# Minibinder mutations at the interface with diphthamide biosynthesis protein 4

The target was diphthamide biosynthesis protein 4 from Harpellales.

Target sequence: MQNGQIDHYKTLGVDRLATFEEIKNRYRQLVLQLHPDKSQNLDTSAYEQVSNAWKVLKDANSRLRYDNEILNKGVKEDGIINENVDLEEMEFNQDTLDYTYGCRCSGNYIINEEDLERGVDIVGCDMCSLKIRVLYELNE

Starting binder: DPVIEEIFRILEQMSPRELRRALAFLRRMLRAMKKSRSKMSAAARRMERIMTAAYREAIRLLFRRPRQNQ

Modelled complex:
């Protein structure tokens, strides 16, 4: 995450688990300090970084997608997304408490509660290199 | 099933934080029940079915279907 990637949470000086109110309050404080009209040093880069962080983190779904992108940074990116699948279309296995979807290769795509809490939406087949995107939104 | 309907109404009133606590509780109970499933009474099996329905509904409420073309 430090390799040239701007960390929006670090930009605002908040924890990754920060509440929306903490993010909003920190954004407001920084904007007042860095606003070009009020700053003696016209460093627009800092102001722009704060504004960009706010644009991403102010919405629960934008934030979820951002967090998911960070989680997937170390994943091989050449996999092909075969299709988009609504979470509600996936089969539920009450023995494992997993949601599953069949792959055309006869393998499975599997997503569980822990994955959903982490914001995971790209899931690879357990037998081949195909991937799906599981569609869901965090209910604020 | 009136019991399941009442549980769904209760779940719908929960905040996301409360739903996460309910999920954690339901997950632990369902895993424990799985270990003893072959020895469970009919009443215990009915309770397992109710708790499974509650687990699925809590997931559905917390991780909703995306809004399509509002």
């Amino acid at each position: 995450m430090q390799n040239g990637q701007i960390d929006h949470y670090k930009t605002l000086g908040v924890d990754r688990l920060a509440t929306f109110e903490e993010i909003k309050n920190r954004y407001r404080q920084l904007v007042l300090q860095l606003h070009p009209d009020k700053s003696q040093n016209l460093d627009t880069s800092a102001y722009e970084q704060v504004s960009n962080a706010w644009k991403v983190l102010k919405d629960a779904n934008s934030r979820l997608r951002y967090d998911n992108e960070i989680l997937n940074k170390g994943v091989k990116e050449d996999g092909i997304i075969n299709e988009n699948v609504d979470l509600e279309e996936m089969e539920f296995n009450q023995d494992t408490l997993d949601y599953t979807y069949g792959c055309r290769c006869s393998g499975n795509y599997i997503i569980n509660e822990e994955d959903l809490e982490r914001g995971v939406d790209i899931v690879g087949c357990d037998m081949c290199s195909l991937k799906i995107r599981v569609l869901y939104e965090l209910n604020e | 099933d009136p019991v399941i309907e009442e549980i769904f109404r209760i779940l719908e009133q929960m905040s996301p934080r409360e739903l996460r606590r309910a999920l954690a509780f339901l997950r632990r109970m369902l895993r424990a029940m799985k270990k003893s499933r072959s020895k469970m009474s009919a009443a215990a099996r009915r309770m397992e079915r109710i708790m499974t329905a509650a687990y699925r509904e809590a997931i559905r409420l917390l991780f909703r279907r995306p809004r399509q073309n509002q």

All structures and binding outcomes described here were computed, not measured.

## The binder's helices and C-terminal loop

Following L23F, R31Q, Y55K and F63K, predicted binding was sharply reduced. The candidate could not be placed reliably on the target. Binder Tyr55 had lain against target Phe92 and Leu97 and hydrogen-bonded to Glu113, while binder Phe63 had nestled among target Leu116, Glu117, Tyr136 and Leu138. Charged lysines probably replaced these rings poorly, although neither mutation was tested alone.

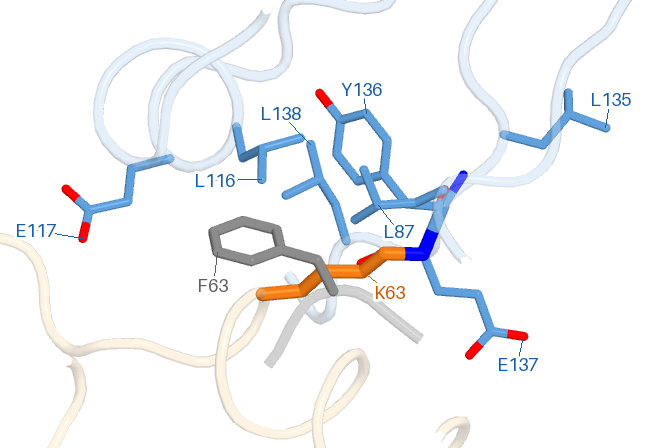
F63K near target Leu116, Tyr136 and Leu138, with the old side chain in gray, the new one in orange and target residues in blue. Throughout, dashed lines are the polar contacts of just the one model drawn; some don't hold up in repeat predictions, and the text doesn't count them.

After L30P, R31L, R37H and R67L, the binder was expected to bind far more loosely. No dependable complex emerged. In helix 2, Leu30 had touched target Leu97 and Arg37 had formed a salt bridge with target Asp95, whereas binder Arg31 and Arg67 only grazed the target. Proline may have disrupted the helix, and histidine would be a weak salt-bridge partner.

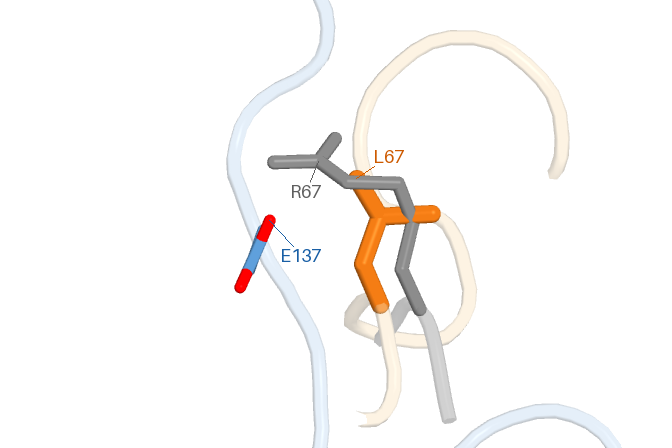
R67L beside target Glu137.

The L23A, F63L, R65G and P66A variant was predicted to bind much worse. Its position on the target was uncertain. In the binder's loop, Arg65 had paired with target Asp86 and Glu88, and Pro66 had rested on target Leu135, Tyr136 and Glu137. All four side chains shrank, plausibly leaving a looser loop with less surface and charge to offer.

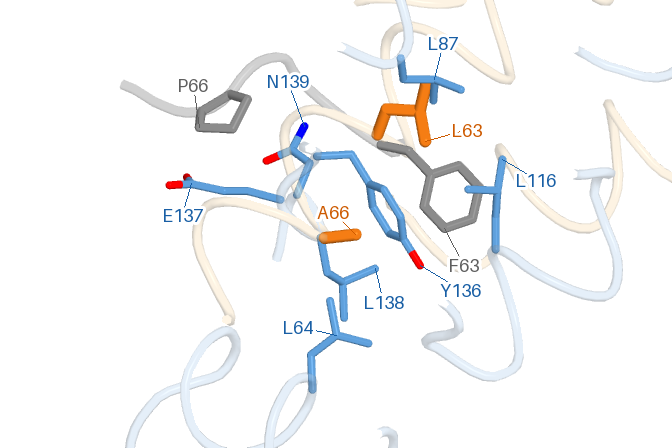
F63L and P66A near target Leu116, Tyr136 and Leu138, with the variant overlaid on the earlier pose.

## Around target Glu117

Introducing L23Y lowered predicted binding. Leu23, in helix 2, had contacted target Glu113. The tyrosine kept that contact, reached target Glu117 and hydrogen-bonded to it, and binder Arg27 packed more closely with Glu113. These gains did not explain the decline, so the starting binder remained the running best.

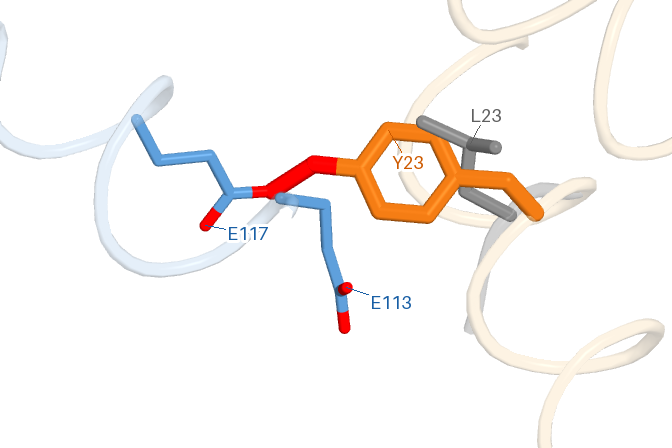
L23Y beside target Glu113 and Glu117.

In this binder, L23F, L30V, L62N and R67D reduced modelled binding. Binder Phe23 spanned target Glu113 and Glu117, Val30 still met target Leu97, and Asp67 stayed peripheral. Asn62, in helix 3, kept the backbone hydrogen bond to target Asn139 but lost leucine's contact with target Leu138. Binder Arg20 lost its salt bridge to target Glu117, Arg60 left target Glu88, and Lys34 moved its hydrogen bond from the backbone of target Asp95 to that of Gln94. No single cause could be assigned.

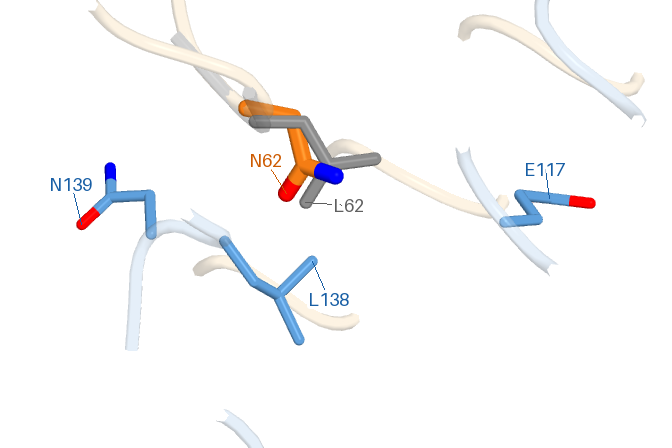
L62N near target Glu117, Leu138 and Asn139.

Following L62E alone, predicted binding fell steeply. The model gave no trustworthy arrangement of the two chains. Glutamate could in principle make the same backbone bond to target Asn139, which pointed to the side chain: a negative charge probably sat badly near the target's nonpolar Leu138 and acidic Glu117.

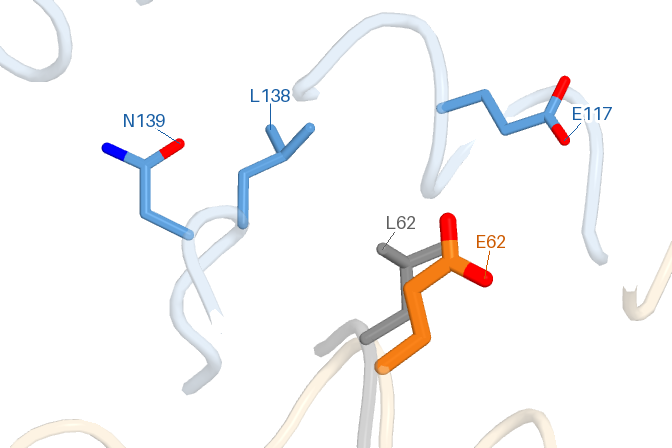
L62E near target Glu117, Leu138 and Asn139.

## Helix 2 and target Asp95

After K34Y, the binder was expected to bind more tightly. Lys34 had lain against target Asp95 and hydrogen-bonded to its backbone. Tyrosine gave up the bond but kept the contact. A broad, rigid ring may have covered this target loop better than a flexible lysine, though the contacts did not establish why. This candidate became the running best.

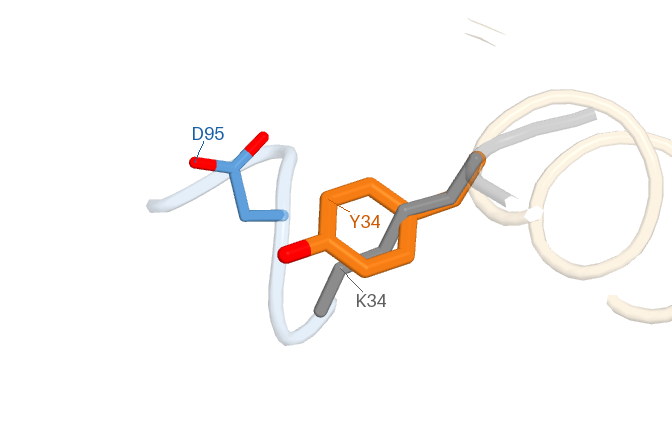
K34Y beside target Asp95.

The Y34N, Y55T, R64K and P66S variant bound far worse than the running best in the predictions. It had no well-defined binding mode. Small polar residues replaced the binder rings that had met target Asp95 (Tyr34), Phe92 and Glu113 (Tyr55), and Leu135 to Glu137 (Pro66). Contact was probably weakened at several sites together.

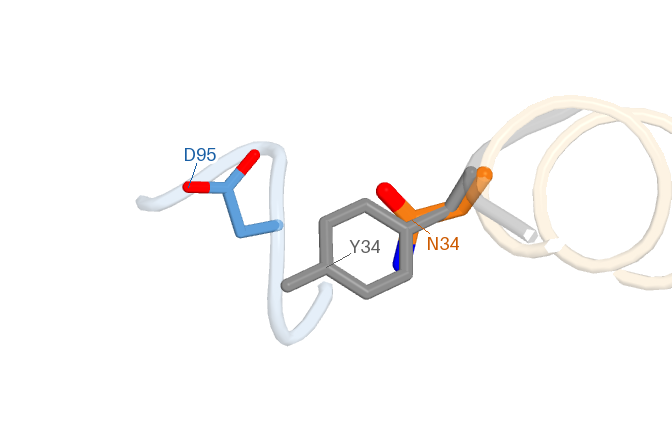
Y34N beside target Asp95, with the variant overlaid on the earlier pose.

Introducing L30I, Y34F, L61V and R67K lowered computed binding. Phe34 still touched target Asp95, Val61 retained the backbone hydrogen bond to target Asn139, and Lys67 only brushed target Glu137. Binder Ile30 and Tyr55 even gained contact with target Leu97. The contacts left the decline unexplained; the missing tyrosine hydroxyl and the β-branched residues in helices were both possible causes.

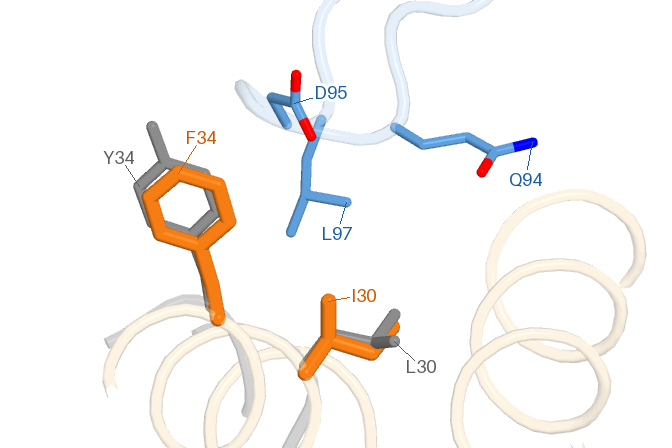
L30I and Y34F near target Gln94, Asp95 and Leu97.

## Around target Glu113 and Leu116

In this binder, R27N, Y34A, L62F and F63L greatly reduced predicted binding. The docking geometry was unresolved. Neutral asparagine could not reproduce the salt bridge from binder Arg27 to target Glu113, and alanine removed the ring beside target Asp95. A phenylalanine at binder position 62 evidently did not make up for these changes and the loss of Phe63.

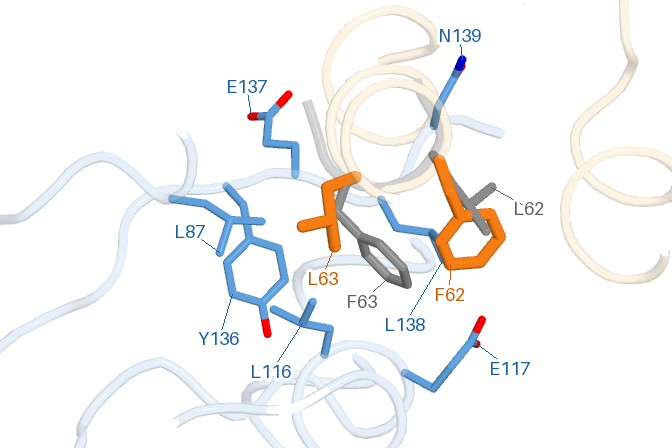
F63L and L62F near target Leu116, Tyr136 and Leu138, with the variant overlaid on the earlier pose.

Following L23K, R27N, I59L and R64T, modelled binding was much reduced. No convincing complex was obtained. Binder Leu23, Arg27 and Ile59 had all converged on target Glu113, with Ile59 also touching target Tyr99, and binder Arg64 had lain along target Asn139. Moving the positive charge from position 27 to 23 did not preserve the interface amid these other changes.

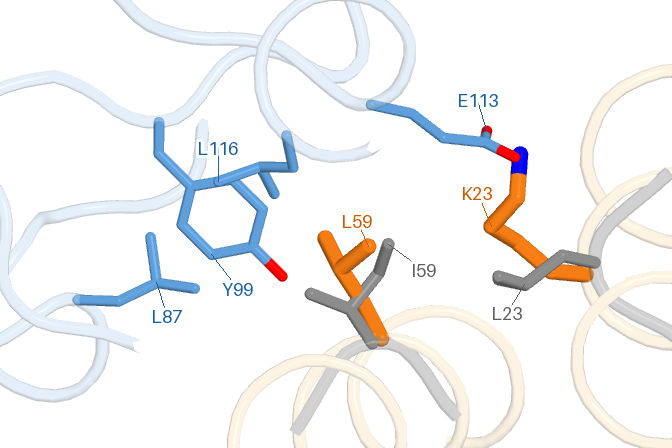
I59L and L23K near target Tyr99 and Glu113, with the variant overlaid on the earlier pose.

After Y55M, R56N, F63L and R64K, the binder was expected to bind far more weakly. Its placement was unreliable. Binder Tyr55 and Arg56 had both met target Phe92, and methionine lacked the hydroxyl for bonding to target Glu113. Leucine may also have underfilled the site of binder Phe63, although F63L never appeared alone.

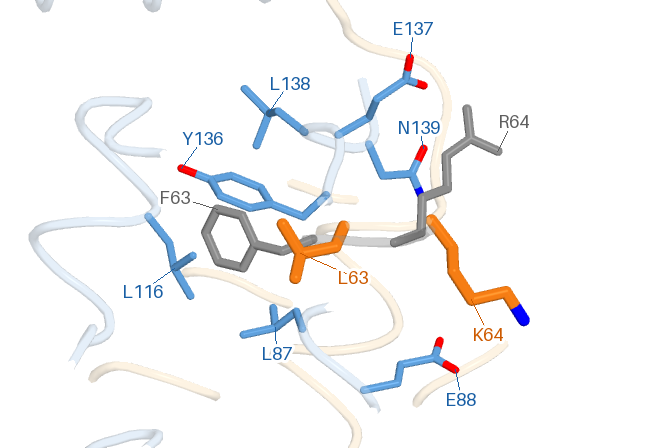
F63L and R64K near target Leu116, Tyr136 and Asn139, with the variant overlaid on the earlier pose.

## Helix 3 and target Phe92

The R56K variant was predicted to bind about as well as the running best. Lysine leaned against target Phe92 as arginine had, suggesting that either long, positively charged side chain could serve. The mutation was not kept at this stage.

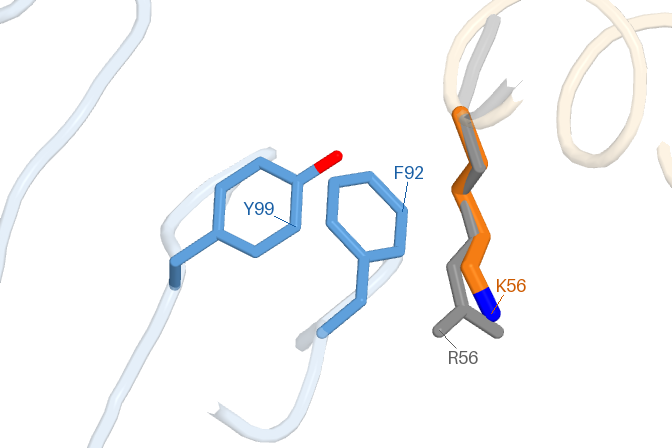
R56K near target Phe92 and Tyr99.

Introducing T52D, I59F, R60L and L62T severely lowered predicted binding. The binder found no credible position. Aspartate put a negative charge where Thr52 had touched target Phe92, and phenylalanine may have crowded the space that Ile59 occupied by target Tyr99 and Glu113. The candidate also lost a positive charge near target Glu88 and replaced binder Leu62, whose substitution had already proved costly.

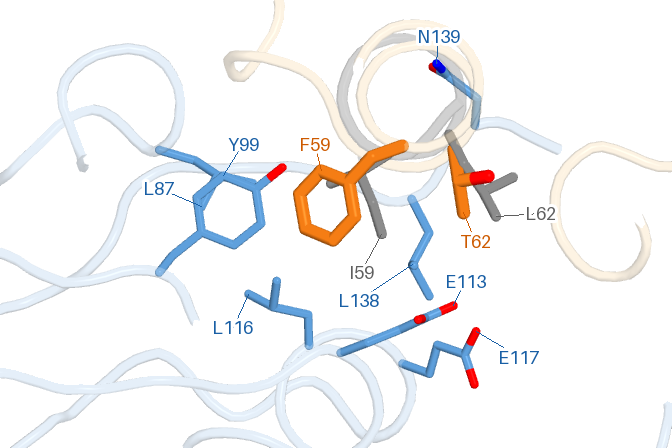
I59F and L62T near target Tyr99, Glu113 and Leu138.

In this binder, T52L left computed binding essentially unaltered. Leucine kept threonine's contact with target Phe92 and reached target Gln94, while binder Tyr55 regained contact with target Leu97. The site apparently had room for a larger nonpolar residue, but the running best stayed unchanged.

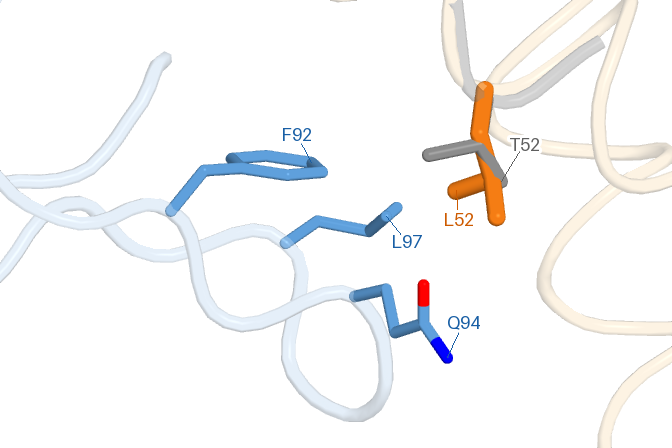
T52L near target Phe92, Gln94 and Leu97.

Following E48R, M51F, T52V and R56K, predicted binding was enhanced. Binder Glu48 had made no stable contact, but Arg48 formed a salt bridge with target Asp95, while binder Arg37 lost its own. Val52 touched target Phe92 and Gln94, Lys56 stayed on Phe92, and position 51 still made no lasting contact. Reversing a negative charge near Asp95 plausibly helped, but this was not isolated, and R56K alone had been neutral. All four mutations were carried forward.

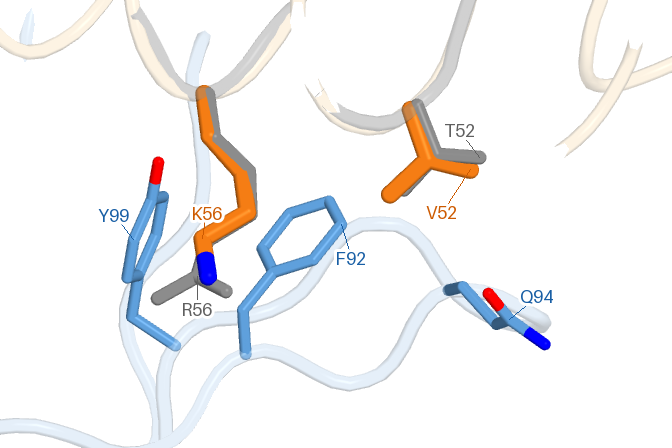
T52V and R56K near target Phe92, Gln94 and Tyr99.

## The resulting interface

The best design overall carried K34Y, E48R, M51F, T52V and R56K. It had a confidently modelled interface and was predicted to bind far better than the starting binder.

Final binder: DPVIEEIFRILEQMSPRELRRALAFLRRMLRAMYKSRSKMSAAARRMRRIFVAAYKEAIRLLFRRPRQNQ

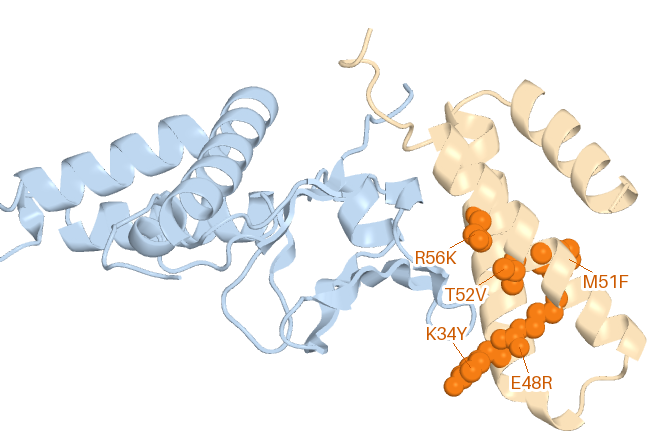
The final complex, with the target in pale blue, the binder in pale orange and side chains that differ from the start as orange spheres.

The predictions favored a binder that met this acidic surface with positive charge: Arg20 at target Glu117, Arg27 at Glu113, Arg48 at Asp95 and Arg65 at Asp86. They also favored aromatic rings, with Tyr34 against target Asp95, Tyr55 between Phe92 and Glu113, and Phe63 among Leu116, Tyr136 and Leu138. Binder Leu23, Leu30, Ile59 and Pro66 supplied nonpolar contact, and the backbone of binder residues 61, 62 and 64 hydrogen-bonded to target Asn139 and Glu137. Beside target Phe92, binder position 52 accepted threonine, leucine or valine, and position 56 arginine or lysine.

The clearest things to avoid were glutamate at binder position 62 and tyrosine at 23, each unfavorable alone. Every candidate that replaced binder Arg27, Tyr55, Ile59, Phe63, Arg64 or Pro66 also fared far worse, so the predictions favored keeping them, although those mutations always came with others.